Side-chain swaps in a minibinder against an Enterococcus DUF4298 protein

The target is a DUF4298 domain-containing protein from Enterococcus.

Target sequence: MDLEILNQKRLRLMDIYDELEQIATLEKELAFMETDIDADEPDHAFGLFWEGYRYDARFAFNGVLNKYTDLTKNIILITRIELEKRKSELKSELEKKYGGIEE

Starting binder sequence: SSPEEREKRNALLLWPLQLLQHAAPLAPEHPEAVMKLIASVAKVLLVELGPDFEPEIKELLRKIDNGEITVEEAIEVVRGIVDRARAQ

Co-folded model of the target and the binder:
Amino acid sequence: MDLEILNQKRLRLMDIYDELEQIATLEKELAFMETDIDADEPDHAFGLFWEGYRYDARFAFNGVLNKYTDLTKNIILITRIELEKRKSELKSELEKKYGGIEE
Amino acid sequence: SSPEEREKRNALLLWPLQLLQHAAPLAPEHPEAVMKLIASVAKVLLVELGPDFEPEIKELLRKIDNGEITVEEAIEVVRGIVDRARAQ
Repeated sequence: MDLEILNQKRLRLMDIYDELEQIATLEKELAFMETDIDADEPDHAFGLFWEGYRYDARFAFNGVLNKYTDLTKNIILITRIELEKRKSELKSELEKKYGGIEE
Repeated sequence: SSPEEREKRNALLLWPLQLLQHAAPLAPEHPEAVMKLIASVAKVLLVELGPDFEPEIKELLRKIDNGEITVEEAIEVVRGIVDRARAQ
């Protein structure tokens, strides 16, 4: 096996595991948000960072998230759907290219 | 309206289309989830934009409730509202 080809496979495998770990962290944070939204005394206000958004737009959006909890719950739902889809794509790539690394 | 109110309104209007454009690709497999998101966005705009947009937003919400509108059509209605609100 060419050493360059082996190194590229190793780098891609590391990237996949890193992204799966980030997804697990995000799923945990979304669970905290869902609990905190319904709590009588929320532990903290949550905000989302959107790539490309200016600081003033982020402050306004975070205010909307804290004021309109039904919107926030629906954003969480959409995010969970996207994370599950991305997780499935990464696991499928692991199986096809690396022989069935399941998880 | 005051300059501070216009600045708040303009900042509030920067997020809806990017959020909906981000969610739109999920519609083939998850049309109900995307439509719930659109309805939630419309309800925020109903409160925040004031009476000039109220009839149009209420009609959008009625169509969503009755299943009379597709995700793509609903997003375009929201885009029209946001574009006009930002032009004011």

All structures and effects on binding described here are computed, not measured.

1. The first variant applies Leu26→Gln/Ala33→Val to the starting binder, which serves as the initial parent sequence. Leu26 rests against the target's Ile78, Ile81 and Glu82, and Ala33 against Leu77. Predicted binding is unchanged, and the parent stays. Gln26 keeps only Ile78, while Val33 adds Ile78 and Ile81, so a loss and a gain in nonpolar contact may cancel.

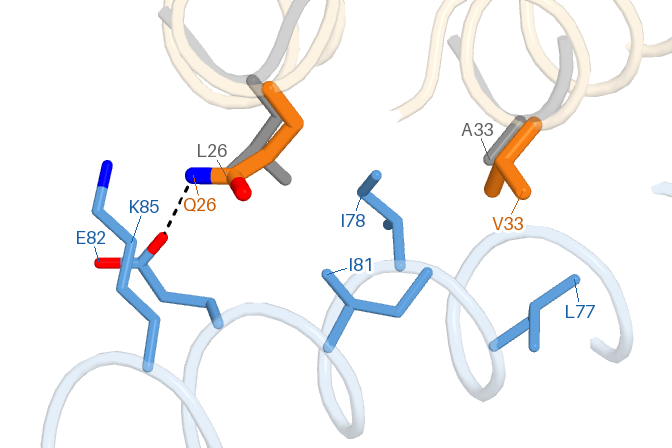
Leu26→Gln/Ala33→Val near target Leu77, Ile78 and Ile81, with old side chains gray, new ones orange and target residues blue. Throughout, dashed lines are the polar contacts of just the one model drawn; some don't hold up in repeat predictions, and the text doesn't count them.

2. In Leu12→Phe/Pro16→Leu/Leu26→Phe/Ile69→Val, the old Leu12 touches target Val64 and Leu26 touches Ile78, Ile81 and Glu82, while Pro16 and Ile69 have no steady partner. The variant is predicted to bind better and becomes the parent sequence. Phe12 keeps Val64, Phe26 lies along Ile81, Glu82 and Lys85, Leu16 grazes Leu71, and Val69 makes no lasting contact. Broader nonpolar side chains and the removal of a proline from the first helix could both contribute.

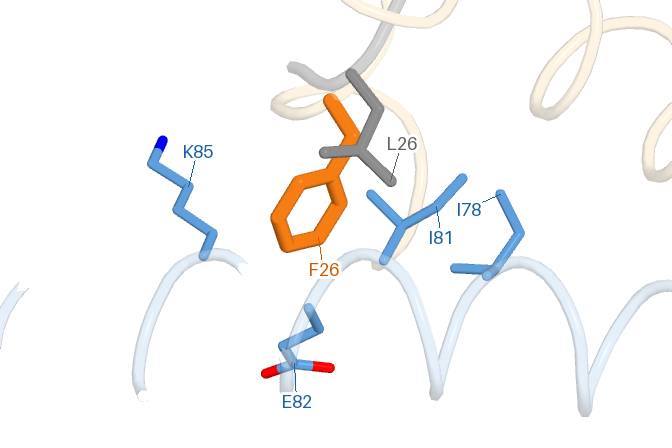
Leu26→Phe beside target Ile78, Ile81, Glu82 and Lys85.

3. Ala11→Phe/Phe12→Met alters one residue with no regular target contact and another, Phe12, that leans on target Val64. The swaps are expected to make little difference and are dropped. Met12 still meets Val64 and Phe11 finds no partner, suggesting that this contact needs nonpolar bulk but not necessarily a ring.

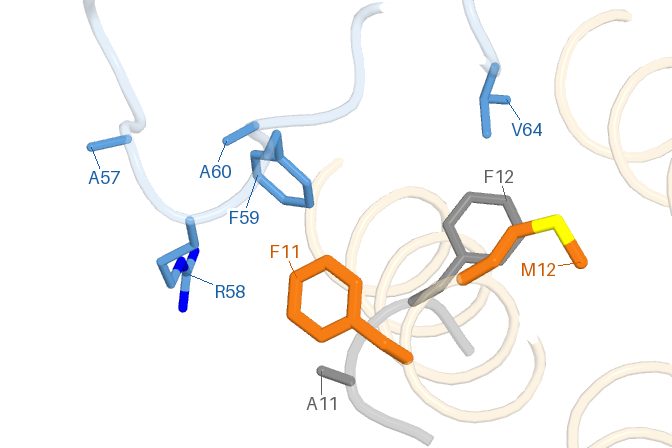
Ala11→Phe/Phe12→Met near target Ala57, Ala60 and Val64.

4. Next comes Gln18→Asn/Ala23→Ile/Val47→Leu/Glu48→Gly. Gln18 has no steady contact in the parent, Ala23 touches target Ile78, and Val47 touches Tyr68. Glu48 forms a salt bridge with target Lys67 and both hydrogen-bonds to and rests on Tyr68. Predicted binding is greatly reduced, and no reliable complex emerges. Glycine cannot make the glutamate's side-chain bonds and tends to weaken helices, though the larger residues at 23 and 47 may also crowd the interface.

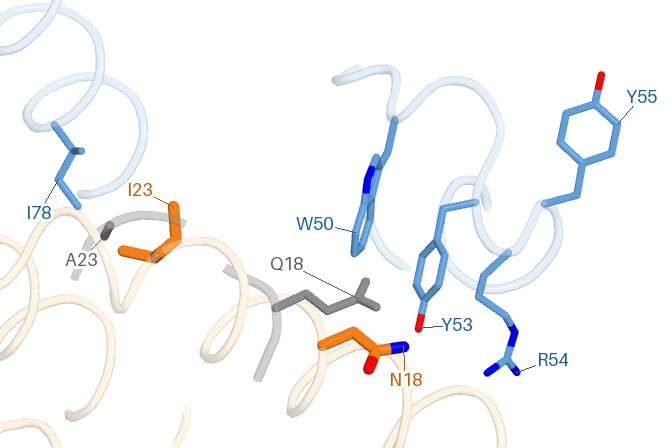
Gln18→Asn/Ala23→Ile with target Trp50, Tyr53 and Ile78.

5. Of the residues replaced in Lys8→Glu/Ala23→Ser/Ala33→Gly/Leu37→Ile, Lys8 has no stable partner, Ala23 meets target Ile78, Ala33 meets Leu77, and Leu37 nestles among Asn74, Ile75 and Ile78. This combination is expected to hurt badly. The binder cannot be placed with confidence, so the cause is uncertain. Isoleucine branches closer to the backbone than leucine and may fit poorly, while Gly33 gives up the methyl group facing Leu77.

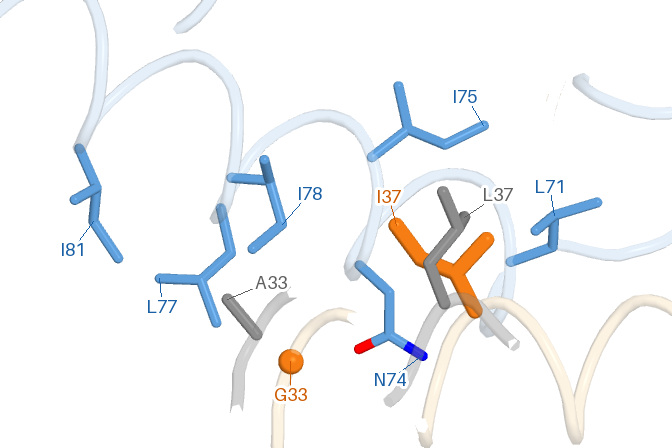
Ala33→Gly/Leu37→Ile against target Asn74, Ile75, Leu77 and Ile78.

6. Glu7→Gln/Leu19→Tyr replaces a glutamate with no steady contact and a leucine touching target Trp50 and Ile75. Predicted binding stays about level, so the parent is retained. Tyr19 lies against Ile75 and Ile78 and hydrogen-bonds to the Ile75 backbone, but the binder's Ala23 loses Ile78 and its Leu37 loses Ile75. The ring seems to take over its neighbours' contacts with no net benefit.

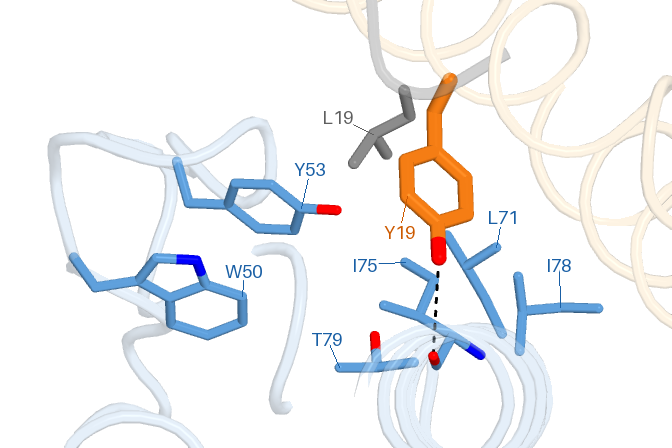
Leu19→Tyr among target Trp50, Ile75 and Ile78.

7. Before His22→Glu/Ala23→Gly, His22 rests on target Trp50 and hydrogen-bonds to Glu82, and Ala23 touches Ile78. Predicted binding is improved, and both swaps enter the parent sequence. Glu22 forms a salt bridge with target Arg58, Gly23 only brushes Ile78, and the binder's Trp15 regains a contact with Leu71 that it lost in variant 2. The charge pair is a plausible cause, although glycine may also let the helix settle differently.

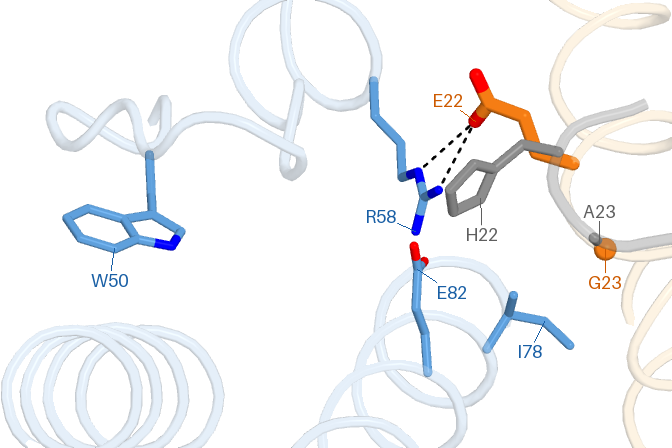
His22→Glu/Ala23→Gly with target Trp50, Arg58, Ile78 and Glu82.

8. Phe12→Leu/Glu22→Tyr/Phe26→Arg/Glu48→Phe replaces the rings that cover target Phe61 and Val64 (Phe12) and Ile81 and Glu82 (Phe26), along with the glutamates paired with Arg58 (Glu22) and Lys67 (Glu48). The variant is predicted to bind far worse. Leu12 shifts to Ala60 and Phe61, Tyr22 has no steady partner, Arg26 pairs with Glu82 but leaves Ile81, and Phe48 rests on Val64 and Tyr68. New polar contacts, including a bridge from binder Glu7 to target Arg54, apparently cannot offset losing the original bridges and some packing on Leu71 and Ile78.

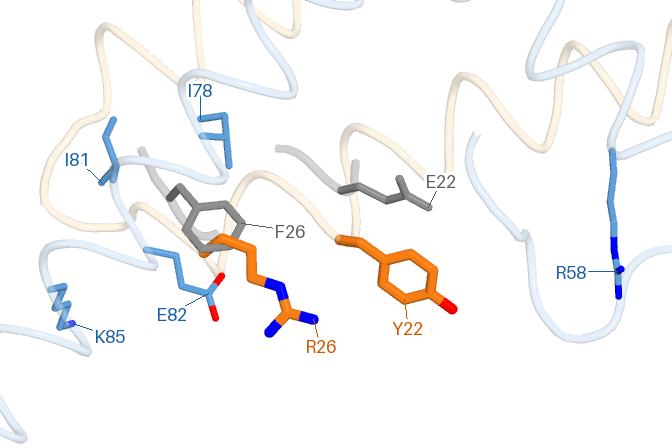
Glu22→Tyr/Phe26→Arg near target Arg58, Ile81 and Glu82.

9. In His30→Asn/Ser40→Ala, the loop residue His30 starts out against target Ile81, while Ser40 touches Leu71 and hydrogen-bonds to Asn74. A large drop in binding is predicted, with no dependable model of the complex. Alanine lacks the hydroxyl for that bond and asparagine offers Ile81 less surface, so either loss could be responsible.

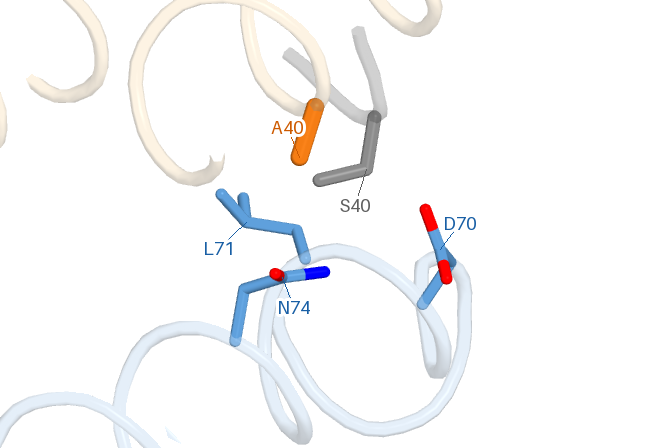
Ser40→Ala beside target Asp70, Leu71 and Asn74.

10. Lys8→Glu/Ala11→Lys acts early in the first helix, where Lys8 has no steady contact and Ala11 just reaches target Phe61. The pair is expected to help and is carried into the parent sequence. Both new residues merely skim Phe61, so the contacts do not explain the gain. Opposite charges one turn apart might steady the helix. The result also makes Glu8 a less likely culprit in variant 5.

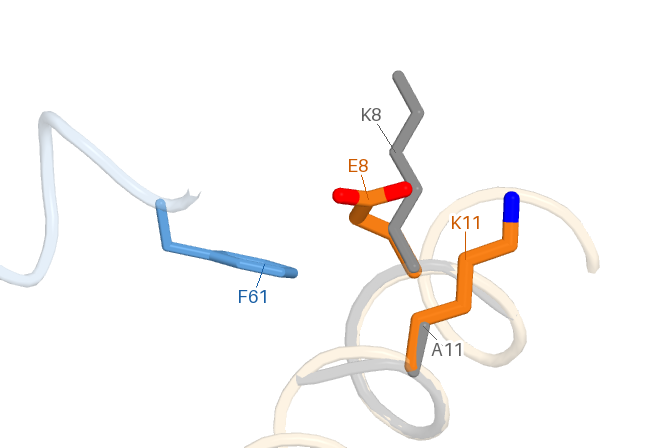
Lys8→Glu/Ala11→Lys next to target Phe61.

11. Phe12→Leu/Leu16→Ile/Glu22→Pro/Leu37→Met alters residues that respectively cover target Phe61 and Val64, graze Leu71, pair with Arg58, and sit among Asn74, Ile75 and Ile78. Predicted binding is sharply reduced, and the binder's position is uncertain. Proline removes the salt bridge and probably distorts the first helix, so the three milder swaps cannot be judged separately.

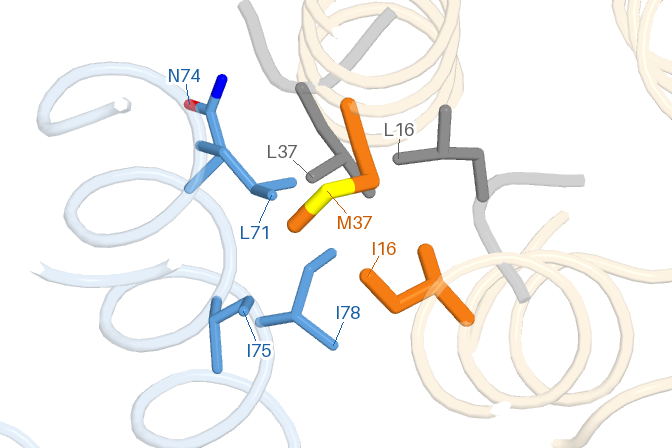
Leu16→Ile/Leu37→Met facing target Leu71, Asn74, Ile75 and Ile78.

12. For Lys11→Tyr/Ala33→Trp/Lys36→His/Glu48→Tyr, the parent has Lys11 brushing target Phe61, Ala33 on Leu77, Lys36 linked to Asn74 by a backbone hydrogen bond, and Glu48 holding Lys67 and Tyr68. The swaps are expected to hurt severely, and no trustworthy arrangement is found. Tryptophan may be too large for the space beside Leu77, and tyrosine cannot replace the charge at 48.

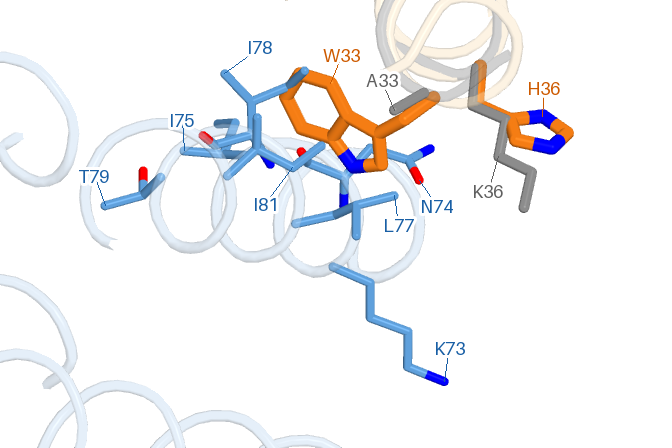
Ala33→Trp/Lys36→His overlaid on the parent's pose, near target Asn74, Leu77 and Ile81.

13. Ala33→Val/Val44→Thr changes the second helix, where Ala33 meets target Leu77 and Val44 meets Tyr68 and Leu71. This variant is predicted to bind much worse. Val33 adds Ile81, but Thr44 keeps only Tyr68, and the binder's Trp15 loses Val64 and Leu71. Since Val33 was tolerated in variant 1, albeit in another background, suspicion falls on Thr44, which has valine's shape but brings a hydroxyl into a nonpolar cluster.

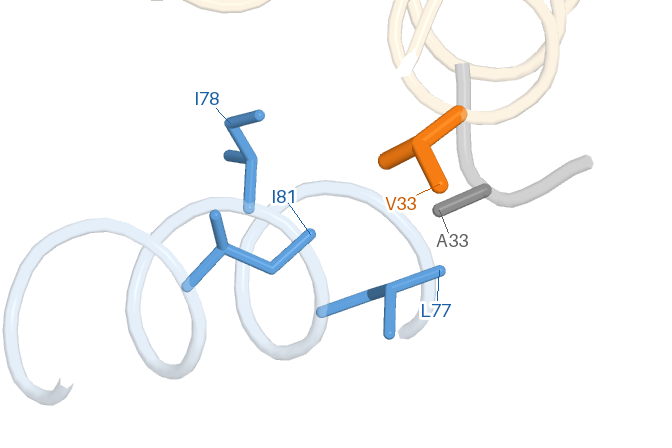
Ala33→Val with target Leu77, Ile78 and Ile81.

14. Leu16→Asn/Leu19→Asn replaces leucines that lightly touch target Leu71 and press on Ile75, respectively. Predicted binding falls steeply, leaving no credible pose. Asparagine is short, polar and a poor helix former, and the target's aliphatic side chains offer it no hydrogen bonds. Tyrosine's broad ring, accepted at 19 in variant 6, presumably supplies the cover that asparagine lacks.

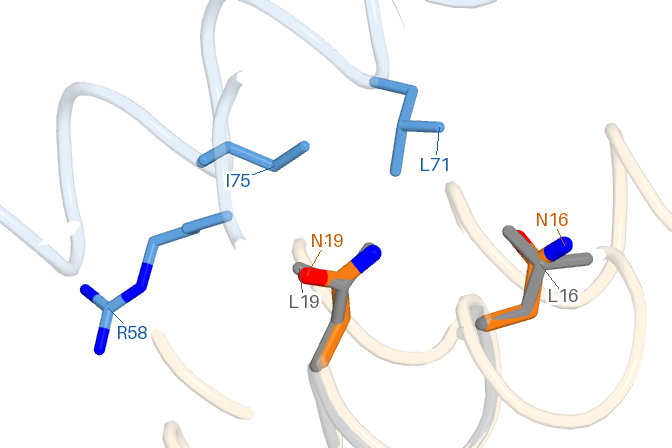
Leu16→Asn/Leu19→Asn overlaid on the parent's pose, near target Leu71 and Ile75.

15. Leu37→Ala/Val47→Ala trims the residue lodged among target Asn74, Ile75 and Ile78 and the one resting on Tyr68. The variant is expected to bind far worse and yields no convincing complex. Alanine suits a helix, so lost nonpolar surface is the likelier explanation, though the two sites cannot be told apart.

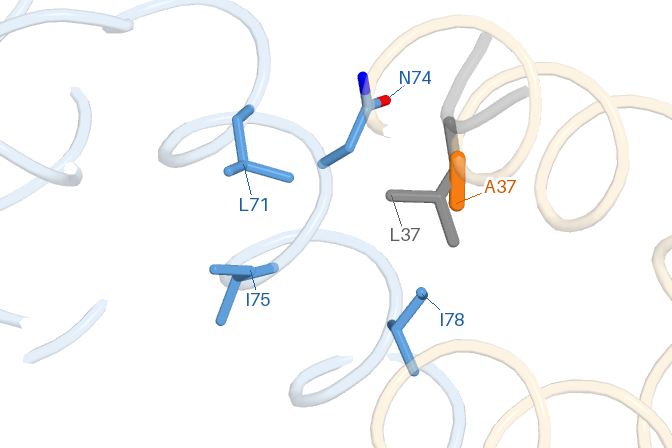
Leu37→Ala opposite target Asn74, Ile75 and Ile78.

16. In Leu16→His/Leu19→Gln/Val41→Tyr/Val44→Ala, the old Leu16 and Val41 both graze target Leu71, Leu19 lies on Ile75, and Val44 lies on Tyr68 and Leu71. Predicted binding is heavily reduced, and the binder has no well-defined placement. Added polarity at 16 and 19, extra bulk at 41 and a gap at 44 could each disturb the packing around Leu71.

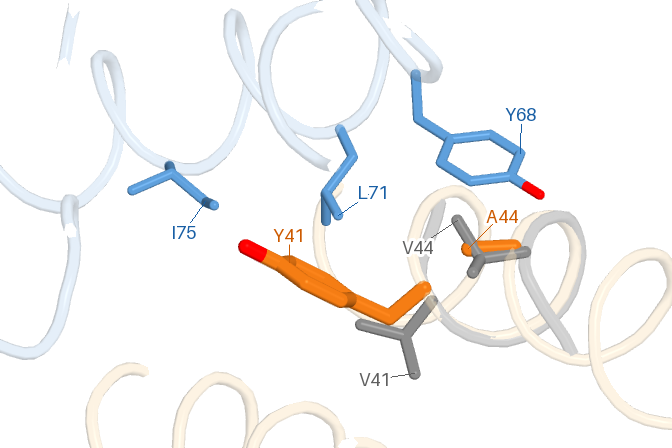
Val41→Tyr/Val44→Ala overlaid on the parent's pose, near target Tyr68, Leu71 and Ile75.

The best design is variant 10, which also carries the swaps of variants 2 and 7. It is predicted to bind far better than the starting binder, and its interface is modelled with confidence.

Final binder sequence: SSPEEREERNKFLLWLLQLLQEGAPFAPEHPEAVMKLIASVAKVLLVELGPDFEPEIKELLRKIDNGEVTVEEAIEVVRGIVDRARAQ

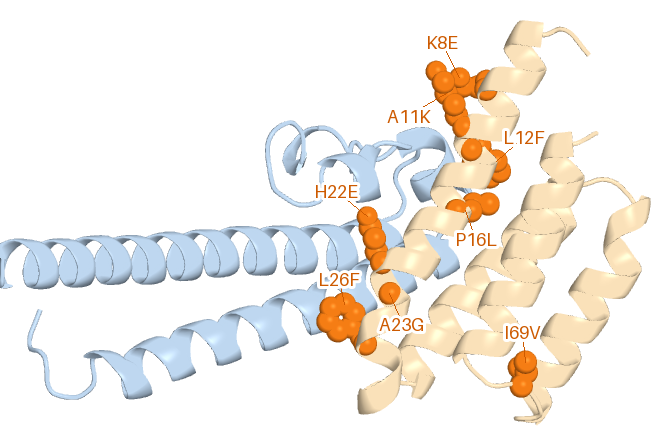
The final complex, with the target pale blue, the binder pale orange and side chains that differ from the start as orange spheres.

The predictions favor two binder helices that cover the target's nonpolar surface from Phe61 to Ile81. On the first, large hydrophobic residues do most of the work: Phe12 on target Phe61 and Val64, Leu19 on Ile75, and Phe26 on Ile81, Glu82 and Lys85. Trp15 spans Phe61, Val64, Leu71 and Ile75 and hydrogen-bonds to the Ala57 backbone, though it was never varied. Methionine at 12 and tyrosine at 19 appear acceptable. His30 in the binder's loop adds cover on Ile81. The second helix seems to need closely fitted aliphatic residues, with Ala33 on target Leu77, Leu37 on Ile75 and Ile78, Val44 on Tyr68 and Leu71, and Val47 on Tyr68.

The favored polar residues have specific partners: binder Glu22 with target Arg58, Glu48 with Lys67 and Tyr68, and Ser40 with Asn74. The predictions argue against polar side chains at binder positions 16, 19 and 44, shrinking or reshaping Leu37, a very large residue at 33, proline within the first helix, and removing the charge at 22 or 48. Because every variant combines swaps, each of these preferences remains an inference.